# Substitutions in a minibinder against a bacterial DUF2313 domain-containing protein

The binder covered a patch of the DUF2313 domain-containing protein where strands bearing threonine and valine met loops bearing arginine, asparagine, isoleucine and proline. The 64-residue starting design faced this surface with two helices and their connecting loop.

Target sequence: MKMKSMLKSMKMSKNEIPVDIVPLFEEVAQTYKGDECEEKFMIAMEEHLTKEQRFRLYEQNGSCSGTGYDKERKAFALEHADKPLGERLRLFTNTFRRTAVLNDDNTITVTFACNHGYYKHAPKGTFQFPKSIETYFERCAGGRLYEYQKALGIKLKIKSVDVSPLIENIINPVVFTFEIVS

Starting binder sequence: MKETKKELEEKLKRLQKELEETQKEYKEKAKKKGGKSDSRELEELKFKINQLSAEIQVVKKKLQ

Co-folded model of the target and the binder:
Amino acid sequence: MKMKSMLKSMKMSKNEIPVDIVPLFEEVAQTYKGDECEEKFMIAMEEHLTKEQRFRLYEQNGSCSGTGYDKERKAFALEHADKPLGERLRLFTNTFRRTAVLNDDNTITVTFACNHGYYKHAPKGTFQFPKSIETYFERCAGGRLYEYQKALGIKLKIKSVDVSPLIENIINPVVFTFEIVS
Amino acid sequence: MKETKKELEEKLKRLQKELEETQKEYKEKAKKKGGKSDSRELEELKFKINQLSAEIQVVKKKLQ
């Protein structure tokens, strides 16, 4: 997660972050480095921000939202732009190996699991990120949202992050729900 | 809605059974020595688990 980019987003009026808490995050970014800085930043976000405020920020600053496959994503979006969204989602799943199921209420259900972070460290008792695993996975929802928006040429918002299947059994993925905006 | 409640309930049971079977296969193959934790076979099973889980969530939403 890019702390400087997150700080920039916090200052934008559209994200509705209280002005008086921004200095707290600036101090964290100045005081800590690397993984410790990211950890302290996420803990502060969990403590001082609402879920909706965190969703808006993570939509702009999700984890693993790198540009490495943007060429392929943009090509996919152009190639399939004339197809119904349901068909585009099936093709997206086959191409990028990312789950996507269109719901009747103009949302997309996404399931997520990986071999890093919580999945790697929690079974060993070494997971060190925020107090709530829900908050940790909000970052991952933002990262997936970036990928889907780019590859489908659509705008999305995080509607929900449900970690309850994972809490029952670590083999189960977490569930993201994305709302289609445009 | 295209599907009836009964059809959705039957679909849910089929998906849940398939998910359980796939999870069992994953656990058994993950125990094998000599393979990497992210072998291609294990990756395919994990992807299938993720897809079944997504379909189950959608069916559950429709039943509510």
């Amino acid at each position: 997660m890019k702390m400087k980019s997150m700080l920039k987003s916090m200052k934008m009026s559209k994200n509705e972050i209280p002005v008086d808490i921004v200095p707290l995050f600036e101090e964290v970014a100045q005081t800590y480095k690397g993984d410790e800085c990211e950890e302290k930043f996420m803990i502060a976000m969990e403590e001082h921000l609402t879920k909706e405020q965190r969703f808006r920020l993570y939509e702009q600053n999700g984890s693993c939202s790198g540009t490495g496959y943007d060429k392929e994503r943009k090509a996919f979006a152009l190639e399939h732009a004339d197809k119904p969204l349901g068909e585009r989602l099936r093709l997206f799943t086959n191409t990028f190996r990312r789950t996507a199921v269109l719901n009747d209420d103009n949302t997309i259900t996404v399931t997520f699991a990986c071999n890093h972070g919580y999945y790697k460290h929690a079974p060993k008792g070494t997971f060190q990120f925020p107090k709530s695993i829900e908050t940790y996975f909000e970052r991952c929802a933002g990262g997936r949202l970036y990928e889907y928006q780019k590859a489908l040429g659509i705008k999305l918002k995080i509607k929900s992050v449900d970690v309850s299947p994972l809490i029952e059994n670590i083999i189960n993925p977490v569930v993201f729900t994305f709302e289609i905006v445009s | 809605m295209k599907e009836t409640k009964k059809e959705l309930e039957e679909k849910l049971k089929r998906l849940q059974k398939e998910l359980e079977e796939t999870q069992k296969e994953y656990k058994e193959k993950a125990k094998k020595k000599g393979g990497k934790s992210d072998s291609r076979e294990l990756e395919e099973l994990k992807f299938k688990i993720n897809q079944l889980s997504a379909e189950i969530q959608v069916v559950k939403k429709k039943l509510q």

Nothing was measured at the bench; all structures and effects on binding were computed predictions.

## 1. p.Lys46His

For the p.Lys46His variant, binding was expected to be far weaker than the starting design's. Lys46, in the binder's second helix, had hydrogen-bonded to target Asn115, whereas histidine rested against target Ala113. The shorter, largely uncharged ring probably could not replace lysine's reach toward this loop. The starting design remained the current lead.

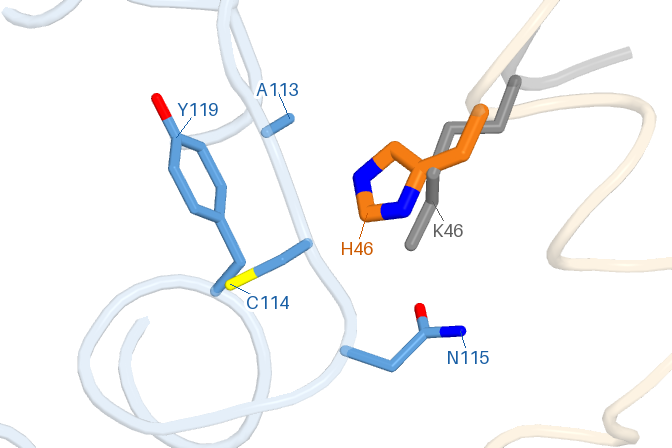
The p.Lys46His site, with the old side chain in gray, the new one in orange, and target Ala113, Cys114, Asn115 and Tyr119 in blue. The close-ups each come from a single predicted structure, whose polar contacts are dashed; a bond that most other predictions lack is treated as absent in the text.

## 2. p.Asn50Lys + p.Lys61Ser

Modelled in complex with the target, p.Asn50Lys + p.Lys61Ser seemed no different as a binder and was set aside. In the second helix, Lys50 kept asparagine's backbone hydrogen bond to target Thr111 and contact with Pro173, and added packing against target Thr99, Phe112 and Ala113. Binder Ser61 gave up lysine's glancing contacts, and binder Phe47 lost target Thr93. Gains and losses may have cancelled.

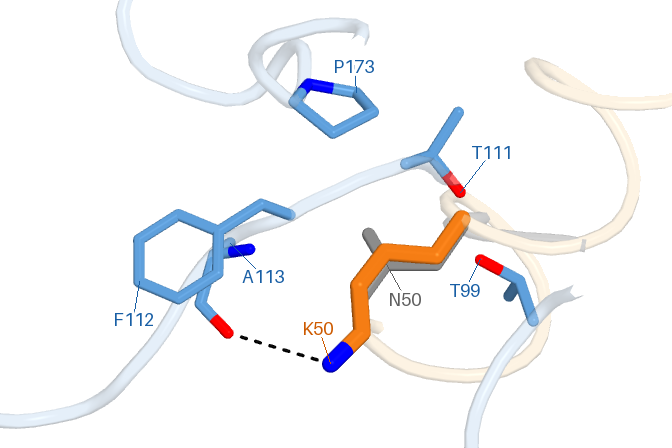
The p.Asn50Lys substitution beside target Thr99, Thr111, Phe112, Ala113 and Pro173.

## 3. p.Ser53Tyr

Introduced into the current lead, p.Ser53Tyr produced no net change in predicted binding. Ser53, on the binder's second helix, had touched target Pro173; tyrosine also reached target Pro165, Asn172 and Val175. The ring was accommodated, but the contacts did not explain why its wider coverage brought no benefit. It was not kept.

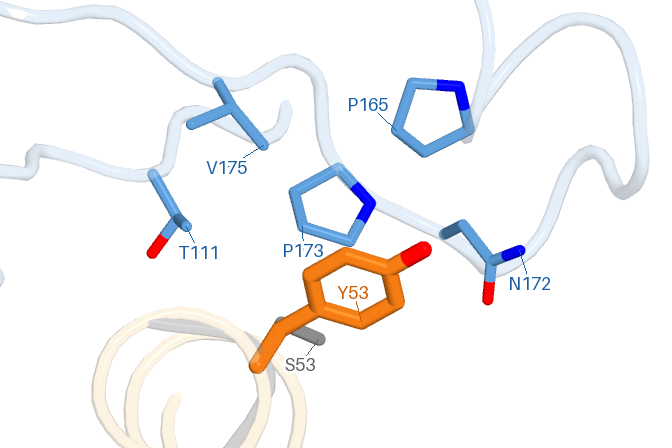
The p.Ser53Tyr substitution among target Pro165, Asn172, Pro173 and Val175.

## 4. p.Asn50Glu

What p.Asn50Glu did to predicted binding was strengthen it, and this variant became the current lead. Glutamate retained the backbone hydrogen bond to target Thr111, traded packing against target Pro173 for Thr111, Phe112 and Ala113, and hydrogen-bonded to the Ala113 backbone. Binder Phe47 also gained target Arg98, and binder Gln57 gained target Thr109.

The longer side chain plausibly brought a good hydrogen-bond acceptor within reach of the target backbone. Nearby target Arg144 may have favored the negative charge, although no salt bridge appeared here.

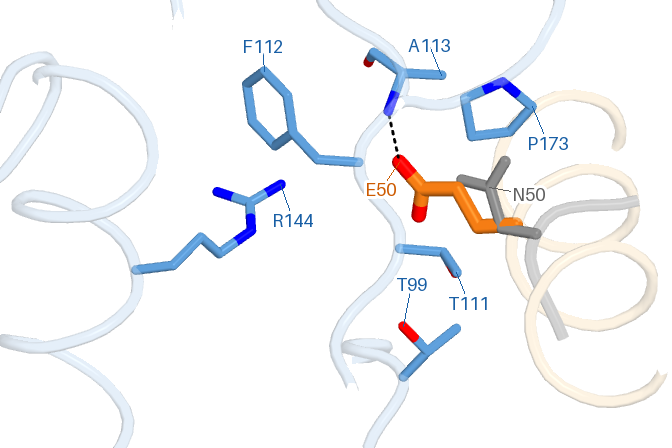
The p.Asn50Glu substitution with target Thr111, Phe112, Ala113, Arg144 and Pro173.

## 5. p.Glu43Lys + p.Ser53Ala

With p.Glu43Lys + p.Ser53Ala, binding was expected to be stronger than the current lead's, and both second-helix substitutions were carried forward. Binder position 43 made no lasting target contact with either side chain. Ala53 lay against target Thr111 and Pro173, as serine had, while binder Gln57 lost target Thr109.

These contacts did not explain the gain. Alanine's helix preference or the charge reversal could have contributed, but neither substitution was tried alone.

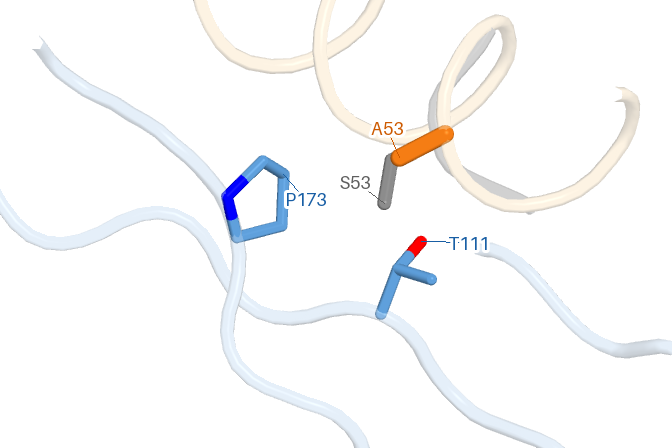
The p.Ser53Ala substitution next to target Thr111 and Pro173.

## 6. p.Lys31Glu + p.Lys46Ala

The p.Lys31Glu + p.Lys46Ala variant, modelled on the target, appeared to be a weaker binder and was dropped. Position 31, in the binder's first helix, had no persistent contact before or after. Lys46 had by now settled against target Ala113 and Ile171, whereas alanine only grazed Ala113 and Asn115. A new backbone hydrogen bond between binder Ser37 and target Asn115 did not compensate. Losing Lys46 was the likelier cause, given variant 1, though this pair did not isolate it.

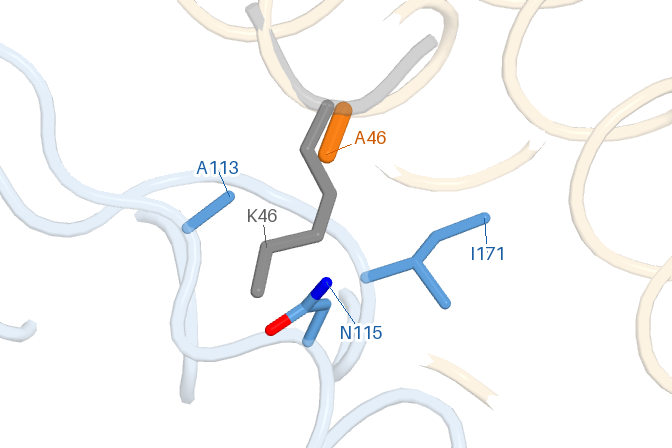
The p.Lys46Ala substitution near target Ala113, Asn115 and Ile171.

## 7. p.Gln51Ser

Placed in the current lead, p.Gln51Ser made no net difference to computed binding and was not adopted. From the second helix, glutamine had only brushed target Thr93, Thr99 and Thr111, and serine still brushed the latter two. Binder Tyr26 picked up target Asn115. Position 51 seemed peripheral to the interface.

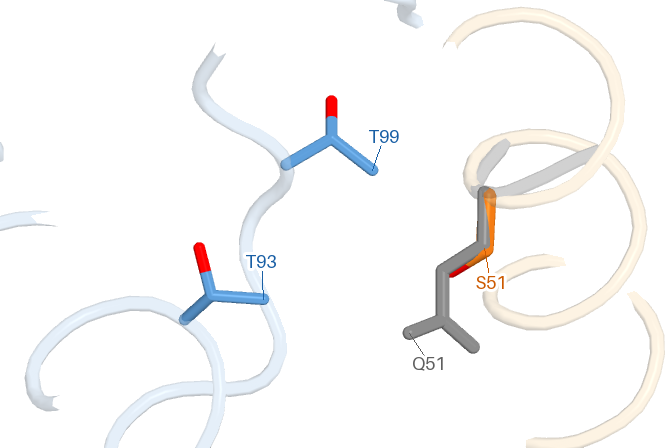
The p.Gln51Ser substitution with target Thr93 and Thr99.

## 8. p.Ala54Leu

The predicted effect of p.Ala54Leu was to leave binding as it was. Alanine, in the second helix, had scarcely reached target Val101 and Thr111; leucine packed against both, plus target Thr99, Ala100 and Thr109. Binder Phe47 lost target Thr93. The strand surface apparently had room for a larger hydrophobic group without needing one, and Ala54 stayed.

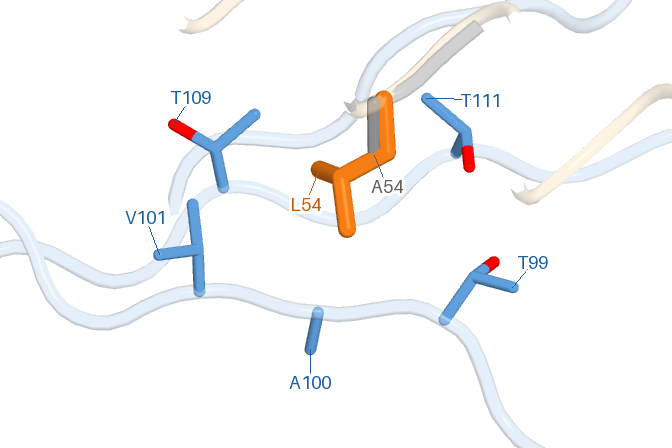
The p.Ala54Leu substitution over target Thr99, Ala100, Val101, Thr109 and Thr111.

## 9. p.Lys27Gln + p.Glu50Gln

For p.Lys27Gln + p.Glu50Gln, the expectation was weaker binding than the current lead's, so neither was kept. In the first helix, Gln27 exchanged lysine's faint contact with target Asn169 for packing against Ile171. Gln50 preserved the hydrogen bonds to target Thr111 and Ala113, but its packing moved from target Thr111 and Phe112 to Pro173. Binder Lys46 regained its hydrogen bond to target Asn115, and binder Gln23 lost target Ile170.

Because glutamine resembles glutamate in size, the result hinted that the charge mattered, although a cost from Gln27 could not be excluded.

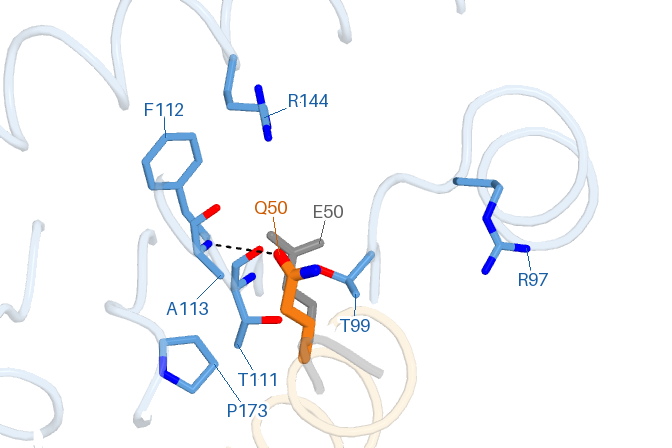
The p.Glu50Gln substitution amid target Thr111, Phe112, Ala113, Arg144 and Pro173.

## 10. p.Ala54Leu + p.Gln64Ala

In the modelled complex, p.Ala54Leu + p.Gln64Ala seemed to bind much like the current lead, which was retained. Leucine again replaced alanine's marginal contacts with packing across target Thr99, Ala100, Val101, Thr109 and Thr111. The binder's terminal residue 64 held no stable contact in either form. As in variant 8, covering more of this surface brought no predicted advantage.

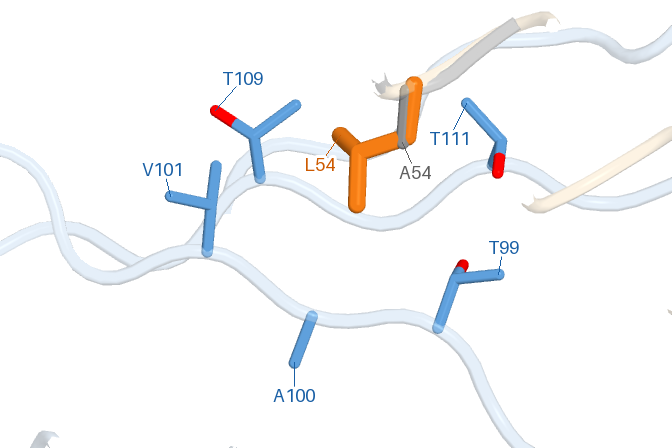
The p.Ala54Leu site and target Thr99, Ala100, Val101, Thr109 and Thr111.

## 11. p.Gln23Met + p.Asp38Asn

Introducing p.Gln23Met + p.Asp38Asn produced no net change in modelled binding, and the pair was set aside. First-helix Gln23 had packed against target Ile170 and hydrogen-bonded to Asn172 and the Ile171 backbone; nonpolar methionine simply leaned on Asn172. In the binder's loop, Asn38 lost aspartate's slight contact with target Asn115. The binder shifted position, and its Tyr26 left target Ile171. Why these losses carried no apparent cost was unclear.

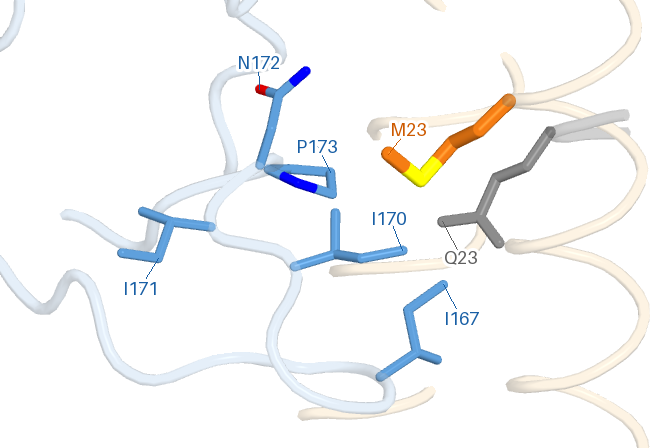
The p.Gln23Met substitution alongside target Ile170, Ile171 and Asn172.

## 12. p.Glu44Asp + p.Ala53Gly

What p.Glu44Asp + p.Ala53Gly did to predicted binding was leave it about level, so the current lead stood. On the second helix, the shorter Asp44 maintained the salt bridge to target Arg97, while Gly53, lacking alanine's methyl group, only skimmed target Thr111 and Pro173. Binder Glu50 gained a salt bridge to target Arg144, and binder Gln57 regained target Thr109, possibly offsetting the lost packing.

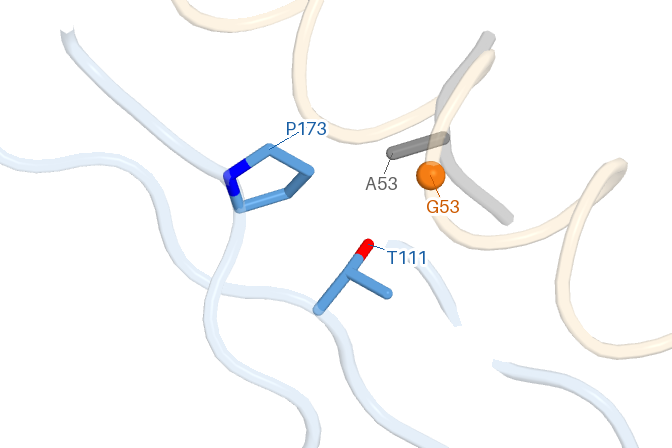
The p.Ala53Gly substitution beside target Thr111 and Pro173.

## 13. p.Glu44Ala

For the p.Glu44Ala variant, binding was expected to be on par with the current lead's. Alanine removed the salt bridge to target Arg97, leaving only a marginal contact. The ion pair apparently contributed little, as often happens when water competes for both charges. The substitution was not carried forward.

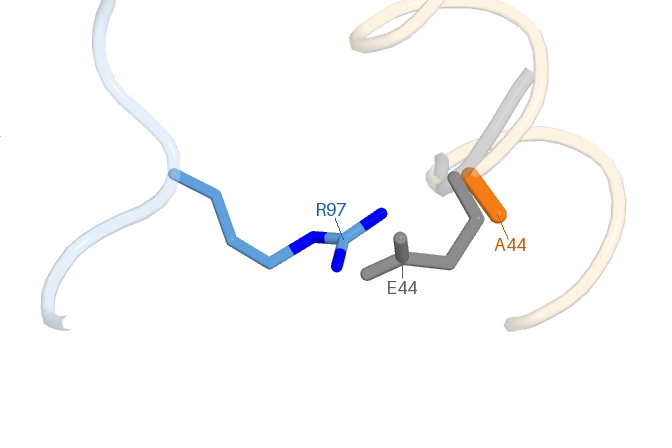
The p.Glu44Ala substitution opposite target Arg97.

## 14. p.Asp38Glu

Modelled with the target, p.Asp38Glu was seemingly neither a stronger nor a weaker binder, and Asp38 was retained. Aspartate had hardly reached target Asn115, whereas the longer glutamate packed against it and formed a hydrogen bond. Restraining a flexible side chain on a loop may have cost as much as the bond returned.

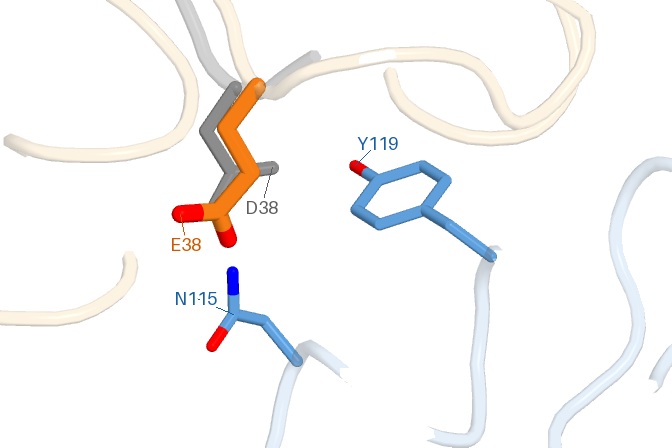
The p.Asp38Glu substitution near target Asn115 and Tyr119.

## 15. p.Ala30Ile + p.Phe47Gln

Introduced into the current lead, p.Ala30Ile + p.Phe47Gln produced a loss in predicted binding and was dropped. First-helix Ile30 reached target Phe127, where alanine had made no regular contact. Second-helix Phe47 had lain against target Thr93, Arg97 and Arg98; glutamine kept only Arg97, adding a hydrogen bond to it. Binder Ala54 gained target Thr99, but binder Gln23 and Tyr26 lost their packing against target Ile170 and Ile171, respectively, and binder Glu44 lost its salt bridge.

Aromatic rings pack well against arginine side chains, so removing Phe47 was a plausible cause. The bulkier Ile30 could also have disturbed the first helix's fit.

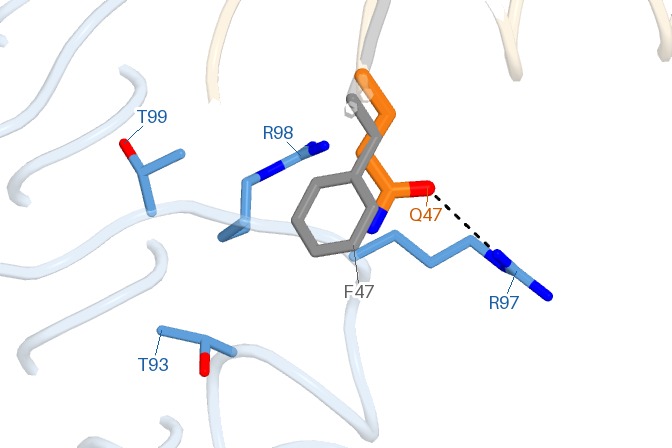
The p.Phe47Gln substitution with target Thr93, Arg97, Arg98 and Thr99.

## The resulting design

The best design was variant 5, carrying p.Glu43Lys + p.Asn50Glu + p.Ser53Ala. It was predicted to bind far better than the starting design, and its interface was modelled with confidence.

Final binder sequence: MKETKKELEEKLKRLQKELEETQKEYKEKAKKKGGKSDSRELKELKFKIEQLAAEIQVVKKKLQ

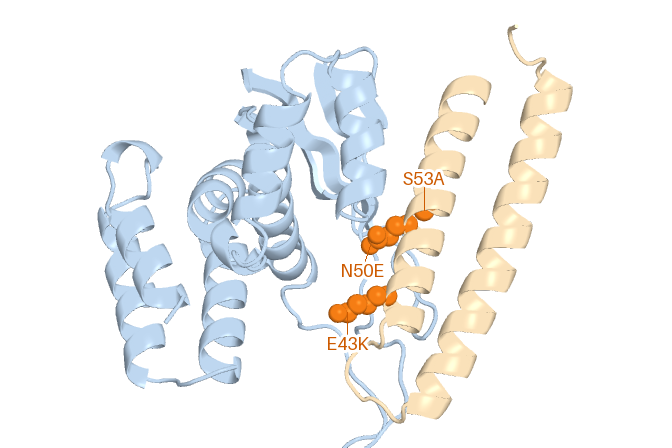
The whole final complex, with the target in pale blue, the binder in pale orange, and the side chains from p.Glu43Lys + p.Asn50Glu + p.Ser53Ala as orange spheres.

## What the target wanted from a binder

The predictions favored an interface carried by the binder's second helix. The clearest preferences were glutamate at 50, against target Thr111, Phe112 and Ala113, and a long lysine at 46, beside target Ala113 and Ile171. Paired substitutions gave less direct support to an aromatic ring at 47, over target Thr93, Arg97 and Arg98, and to alanine at 53, against target Thr111 and Pro173, together with binder Lys43. Binder Ile49 and Val58, never varied, supplied nonpolar contacts with target Pro173 and Val101. From the first helix, Gln23 and Tyr26 engaged the loop around target Ile171, though those contacts tolerated rearrangement.

The predictions argued against histidine at binder position 46 and, more tentatively, against alanine there or glutamine at 47 or 50. They offered no reward for extra bulk at 53 or 54 or an added hydrogen bond from 38, and they treated the salt bridge at 44 as dispensable.